# A minibinder on the strand and helices of a bacterial dioxygenase

The starting design is a 92-residue minibinder that lays its fourth strand alongside a strand of the target and rests its helix against a neighboring helical region. The target is 3-hydroxyanthranilate 3,4-dioxygenase from Pseudonocardia, or possibly one domain of it. All structures and outcomes here come from a structural model, so they are plausible predictions that no experiment has checked.

Target sequence: MTEISEPVRFDGWIDEHRHLLRPPVGNKQLHEGAEDLIVMVVGGPNQRQDYHVDPYEEWFFQIKGDIHVHLVTDEGPRTVHIREGESWLLPAGVPHSPQRPQEGSIGLVVEQVRKAGTLEKFQWYAHTAGSATLVHEVELQVSDIRADLPPVFAEFYEKTLPTLTDADGAPLSREALSPAR

Starting binder: QDESEESTVSFFFLNIDDFQLSIDIKRREKGDKHVKLTLIISVTPIDAGSKPLIRSRINLTVKKETDYELLAFLQARNRISAHIELAERLSQ

Here is the predicted structure of the unmutated complex.
Amino acid sequence: MTEISEPVRFDGWIDEHRHLLRPPVGNKQLHEGAEDLIVMVVGGPNQRQDYHVDPYEEWFFQIKGDIHVHLVTDEGPRTVHIREGESWLLPAGVPHSPQRPQEGSIGLVVEQVRKAGTLEKFQWYAHTAGSATLVHEVELQVSDIRADLPPVFAEFYEKTLPTLTDADGAPLSREALSPAR
Amino acid sequence: QDESEESTVSFFFLNIDDFQLSIDIKRREKGDKHVKLTLIISVTPIDAGSKPLIRSRINLTVKKETDYELLAFLQARNRISAHIELAERLSQ
Repeated sequence: MTEISEPVRFDGWIDEHRHLLRPPVGNKQLHEGAEDLIVMVVGGPNQRQDYHVDPYEEWFFQIKGDIHVHLVTDEGPRTVHIREGESWLLPAGVPHSPQRPQEGSIGLVVEQVRKAGTLEKFQWYAHTAGSATLVHEVELQVSDIRADLPPVFAEFYEKTLPTLTDADGAPLSREALSPAR
Repeated sequence: QDESEESTVSFFFLNIDDFQLSIDIKRREKGDKHVKLTLIISVTPIDAGSKPLIRSRINLTVKKETDYELLAFLQARNRISAHIELAERLSQ
């Protein structure tokens, strides 16, 4: 028997969960237990250097405040700005890194629950003017974001990054992992 | 002049618990003094000819005299614990 829930008052839900929409948590699913869709409410601040490759589309909508999303496209790196009140659909397979610099920003991100066996990628790029070169990638099935991803990120920054080099063979700086401003 | 051709330098395997960790090293020439290396590290269940549960790729530019096999071994060592823990979770 399929259970039918009551509609959620979004403003009230935000007020109740505002403490989760900031560091260290940063986000919360609006509809827990959903089988096919992940409806995530995402706050700020949060800026990151890793890129995610999702085999499915992701829908972004900014309720409050602006964000920008760094992409690596076939034509090279690109940044998409999503302003308050704007909707944007991310194509499947495009490496993306959302930047949420504003405290108190609130966005929606809708994703598809992954089919069993679906692989996702997390990537890091070395950036120079107008160019992004892949330096590290981990491909895995993610079943529990909170359990599966922190070890991948910790291993990268603590053990892998110190071994990486730039195009000339010199040590790669952590600053090189972000696009130029 | 044509130093873009990729070649496999070596690969090797380590068996840990119920998993095989494999390392594949590919290189391309870059100028007179450097090469580009791609290291591919995979964790696969031992009892199956199945696909890897986890695969990592590392792209480096290093000097031609670099001991590529030692470098690859050290890169794999840095990942053993995290990759085996993730593989155990994914194999359930």

Residues numbered above 100 in this account belong to the target, and the rest to the binder. Arg55, Arg57 and Asn59 pair backbones with Glu139, Glu137 and Val135, and both arginines also form salt bridges. Lys30, His34 and Thr61 meet the target loop from Thr165 to Gly169, while the helix contributes Gln75, Arg79, Arg89 and Leu90. Each mutant is made from the best design so far, the incumbent, and compared with it.

## The paired strand and the helix beside it

Ser56 only grazes His136, Glu137 and Val138, so what does S56A do? The mutant is a poorer predicted binder and is set aside. The model cannot place it with confidence, a result that such faint contacts do not explain.

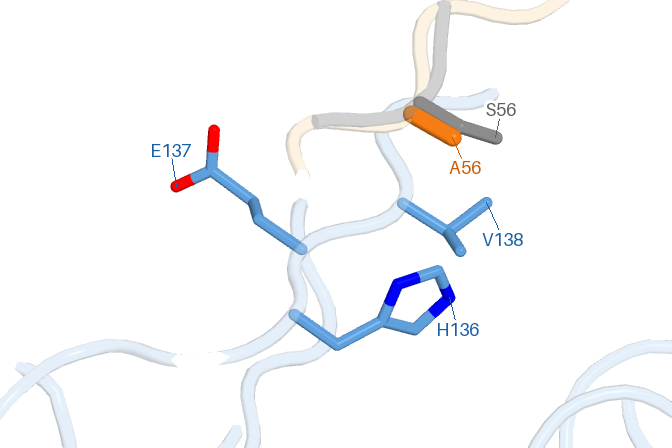
S56A is shown near His136, Glu137 and Val138, with the old side chain gray, the new one orange and target residues blue. Dashes in these pictures mark polar contacts in a single prediction; the text counts only contacts that most of the models share.

On the helix, Gln75 lies against Thr163 and hydrogen-bonds to it. How does Q75Y compare? It is an equally good predicted binder, near enough, and the incumbent stays. Tyrosine gives up Thr163 and just brushes His136, suggesting that the original bond matters little.

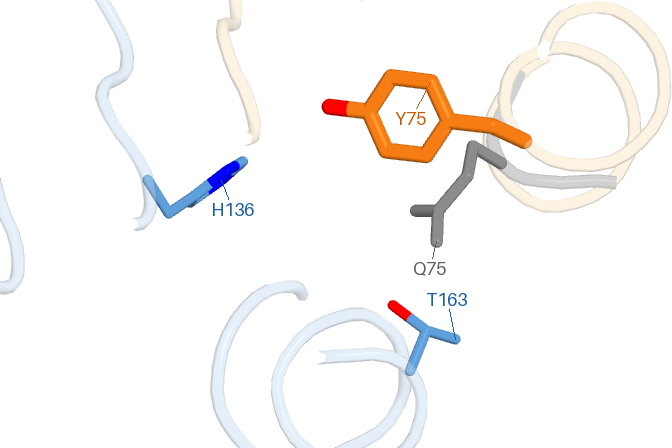
Q75Y is shown with target residues His136 and Thr163.

Ile58 lightly touches Val135, His136 and Leu164. What if I58V shortens it? The predicted binder is neither better nor poorer, so isoleucine remains. Valine has the same faint contacts, and the missing carbon probably did little.

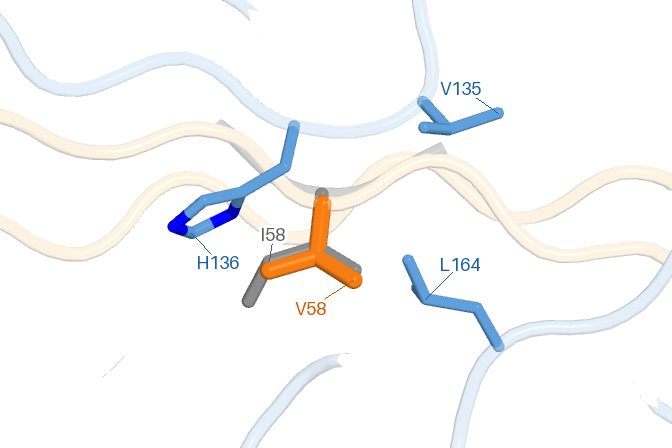
I58V is shown with target residues Val135, His136 and Leu164.

Ile54 skims Val138 and Glu139, Asn78 skims Lys159 and Thr163, and Leu90 rests on Leu140. What comes of combining I54R, N78Y and L90Y? The result is a poorer predicted binder, which is dropped. It has no reliable docked position. Three larger side chains may crowd the interface, but none can be blamed individually.

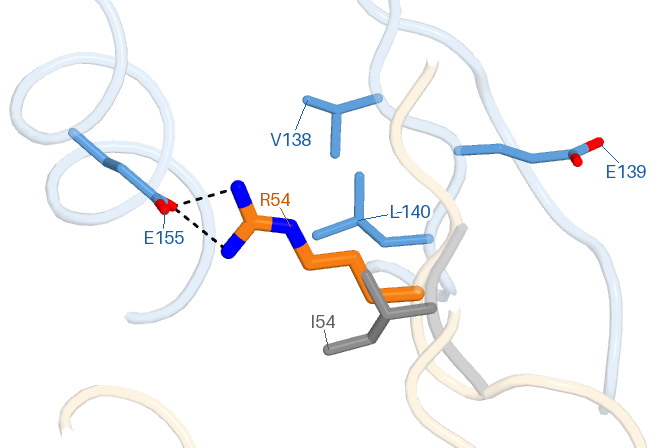
I54R is shown with target residues Val138, Glu139, Leu140 and Glu155.

## Along the strand and into the target loop

Thr61 hydrogen-bonds to Thr165 through its backbone and nestles against Ala167 and Gly169. What happens when T61V trades its hydroxyl for a methyl? This mutant is a far better predicted binder and becomes the incumbent. The contacts are unchanged, so they do not explain the gain. Valine keeps threonine's branched shape and may be easier to bury against these small residues.

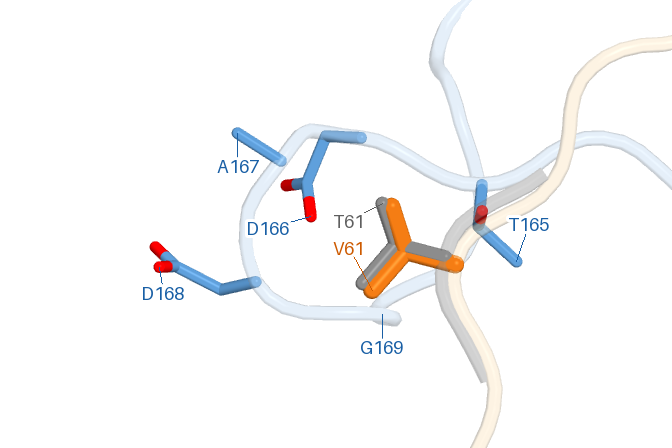
T61V is shown beside the target loop from Thr165 to Gly169.

In this incumbent, Ile54 sits against Val138 and Leu140. How does I54V fare? It is a far poorer predicted binder and is discarded. Valine only grazes Val138 and Glu139, while Ser56 moves against Val138 and Lys30 loses its bond to Ala167. In this setting, the longer side chain may help keep the strand seated.

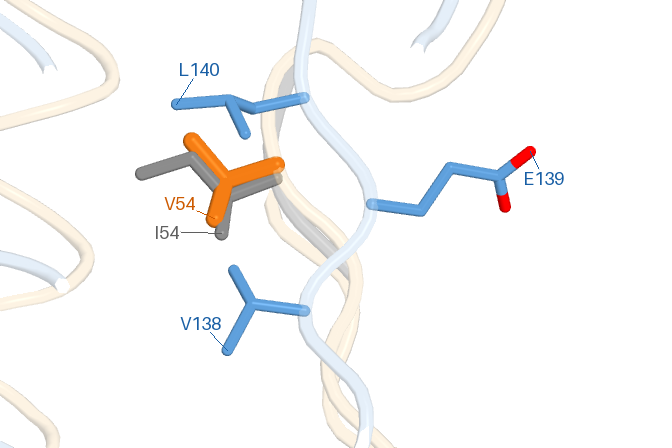
I54V is shown with target residues Val138, Glu139 and Leu140.

Leu60 leans on Leu164. What does L60K make of that contact? Lysine gives a much poorer predicted binder, so leucine stays. It hydrogen-bonds to the backbone of Thr163, but the Leu164 contact goes, as do the side-chain contacts of Val61 and Lys30 with the loop. A charged group probably suits this nonpolar spot badly.

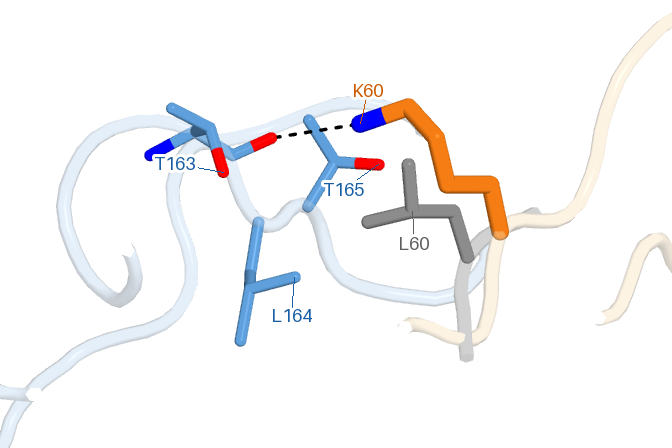
L60K is shown with target residues Thr163, Leu164 and Thr165.

Arg55 and Arg57 hold Glu139 and Glu137 by backbone bonds and salt bridges, and Gln75 bonds to Thr163. Where do R55F, R57K and Q75D lead together? They make a far poorer predicted binder, with no dependable placement, and are rejected. Removing a positive charge and adding a negative one plausibly hurts beside an acidic surface, though no single substitution is isolated.

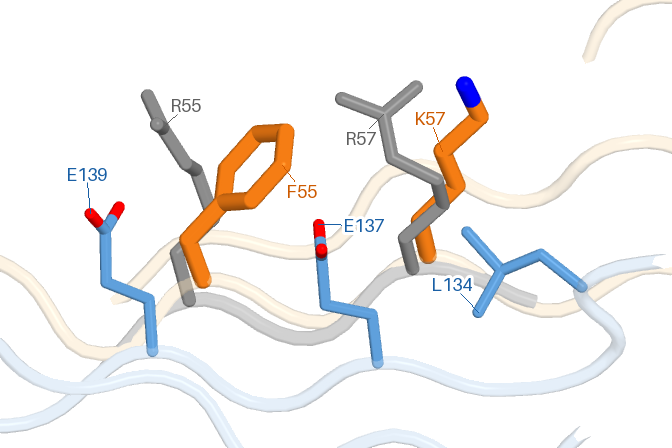
R57K and R55F are shown with target residues Leu134, Glu137 and Glu139.

From the second strand, Lys30 hydrogen-bonds to the backbone of Ala167. What is the effect of K30L? The predicted binder is far poorer, and lysine is retained. Leucine makes no lasting target contact, and Val61, Gln75 and Arg79 also lose some of their hold. The cost may reflect this wider shift more than the bond itself.

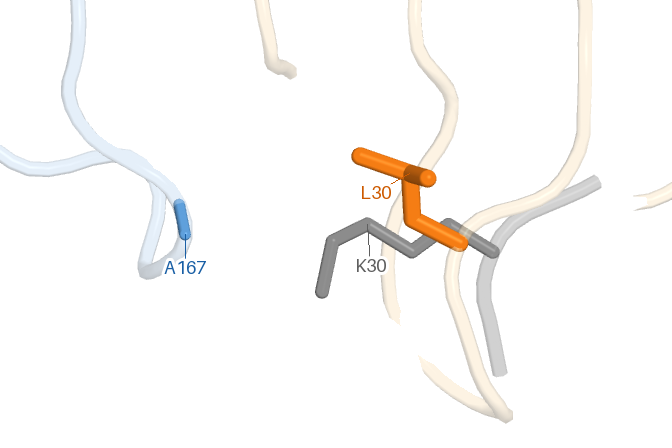
K30L is shown with target residue Ala167.

## The helix face and both ends of the strand

Ile58 lies loosely by Val135, His136 and Leu164, Leu86 meets Asp148 and Pro151, and Leu90 meets Leu140. What do I58T, L86I and L90Q do as a set? They yield a better predicted binder, the new incumbent. Thr58 hydrogen-bonds to His136, Ile86 settles against Pro151 and Val152, and Gln90 bonds to Asp148 and the backbone of Gln141. These pairings may outweigh the loss of the Lys30 bond, the Arg57 salt bridge and the Leu60 contact, but the credit is shared.

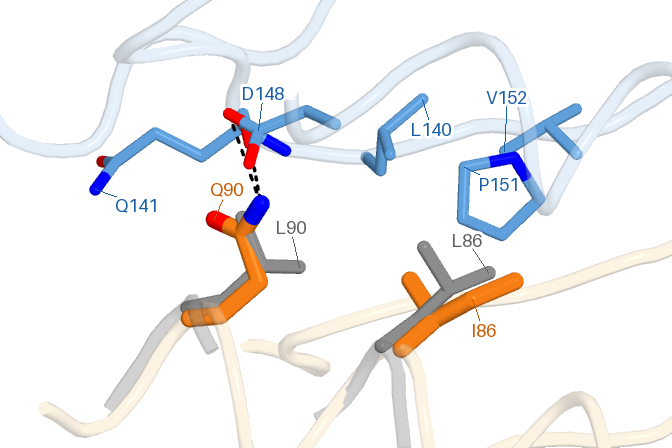
L86I and L90Q are shown with target residues Leu140, Gln141, Asp148, Pro151 and Val152.

Val61 still has its backbone bond to Thr165, while Ser81 and Glu88 have no steady target partner. Do V61P, S81D and E88R change the prediction? Hardly: the mutant is a comparable predicted binder, and the incumbent holds. Proline, which lacks a backbone NH, only brushes Thr165 and Asp166, and the other two remain clear of the target. His34 releases Asp168, but the Arg57 salt bridge returns, perhaps offsetting the losses.

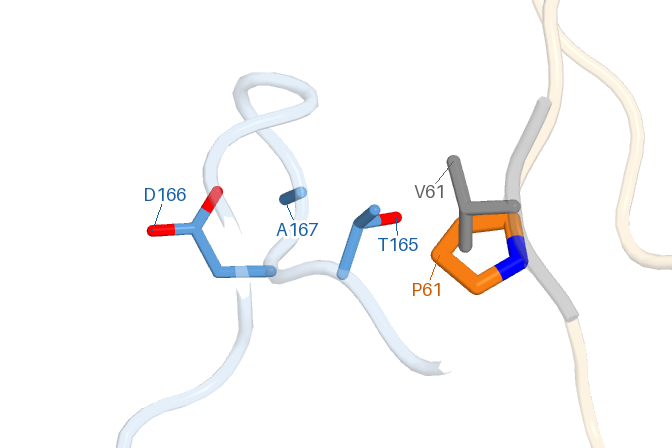
V61P is shown with target residues Thr165, Asp166 and Ala167.

Ile54 continues to lie against Val138 and Leu140, so what does I54V do in the present incumbent? This time the predicted binder is about as good, and isoleucine is left in place. Valine keeps Leu140, while His83 gains contact with Glu155 and Arg89 forms a salt bridge with Asp148. The cost of shortening this side chain seems to depend on the surrounding design.

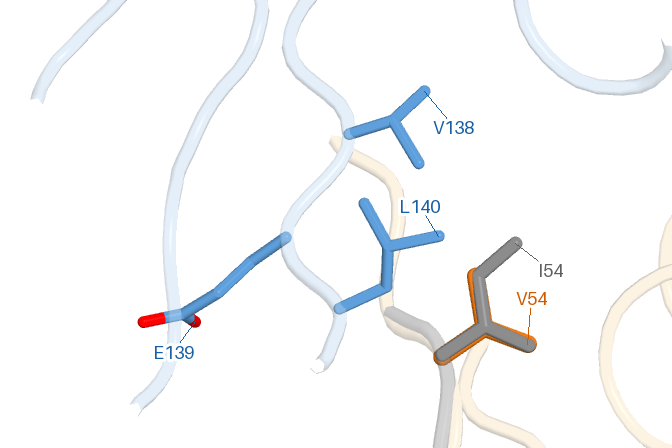
I54V is shown in this background with target residues Val138, Glu139 and Leu140.

Arg79 lies against Glu155 and Thr160, forming a salt bridge with the first and a hydrogen bond with the second. What follows from R79V? A better predicted binder emerges and takes over as incumbent. Valine has no steady target contact, but Pro52 gains a backbone bond to Gln141, Leu60 regains Leu164 and Val61 regains Gly169. Although His34 and Arg57 lose bonds, removing the long arginine may let the binder settle more comfortably overall.

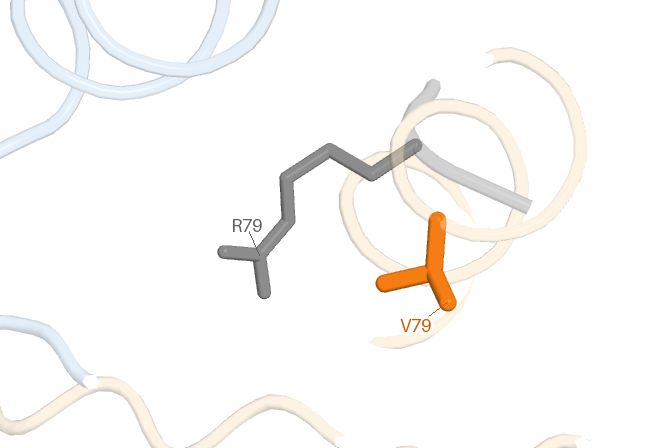
R79V is shown with the old binder laid onto the new pose, and no target residue is near enough to be drawn.

Ile54 covers Val138 and Leu140, Arg55 pairs with Glu139 by backbone and charge, and Arg57 pairs backbones with Glu137. How do I54Y, R55E and R57Q fare together? The mutant is a far poorer predicted binder and goes no further. Backbone pairing survives, but Tyr54 keeps only Leu140, Glu55 sits close to the like-charged Glu139, and Lys51 and Pro52 lose their bonds to Gly117 and Gln141. Repulsion is a likely contributor, though it is not tested alone.

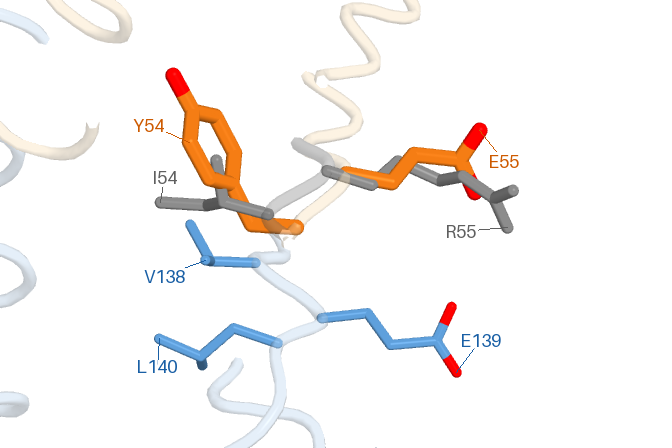
I54Y and R55E are shown with target residues Val138, Glu139 and Leu140.

Asn59 bonds to the backbones of Leu134 and Val135, Val61 meets Thr165, Ala167 and Gly169, and Glu85 rests on Pro151. What about N59D, V61L and E85H? Together they give a poorer predicted binder, and the incumbent stands. His85 adds bonds to Ala147 and Asp148, but Asp59 loses the Leu134 bond and Leu61 keeps only its backbone bond to Thr165. Aspartate's side chain cannot donate a hydrogen bond, and leucine may fit the loop less well, so either could contribute.

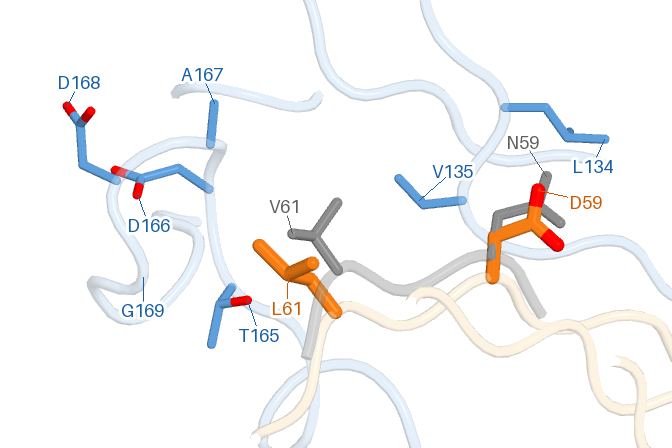
V61L and N59D are shown with target residues Leu134, Val135 and the loop from Thr165 to Gly169.

## The interface as a whole

The best design carries I58T, T61V, R79V, L86I and L90Q. It is a far better predicted binder than the start, and its interface is modelled with confidence.

Final binder: QDESEESTVSFFFLNIDDFQLSIDIKRREKGDKHVKLTLIISVTPIDAGSKPLIRSRTNLVVKKETDYELLAFLQARNVISAHIEIAERQSQ

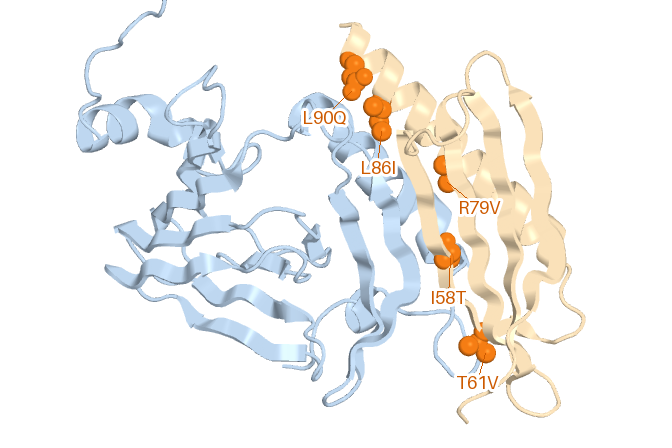
The final complex is shown with the target pale blue, the binder pale orange and side chains that differ from the start as orange spheres.

The predictions favor a binder strand whose backbone pairs with Val135, Glu137 and Glu139 at positions 59, 57 and 55. Along it, they favor isoleucine at 54 against Val138 and Leu140, a positive side chain at 55 for Glu139, and leucine at 60 against Leu164. Valine at 61, beside Ala167 and Gly169, is the clearest single gain.

On the helix, they prefer valine to arginine at 79, even at the price of a salt bridge. Nonpolar Ile86 by Pro151, polar Gln90 by Asp148 and the strand's Thr58 by His136 are supported only as a group.

The predictions discourage lysine at 60, leucine at 30, alanine at 56, and combinations that strip positive charge from the paired strand or add several bulky side chains at once. Shortening Ile54 is risky, since it is tolerated in one background and very costly in another.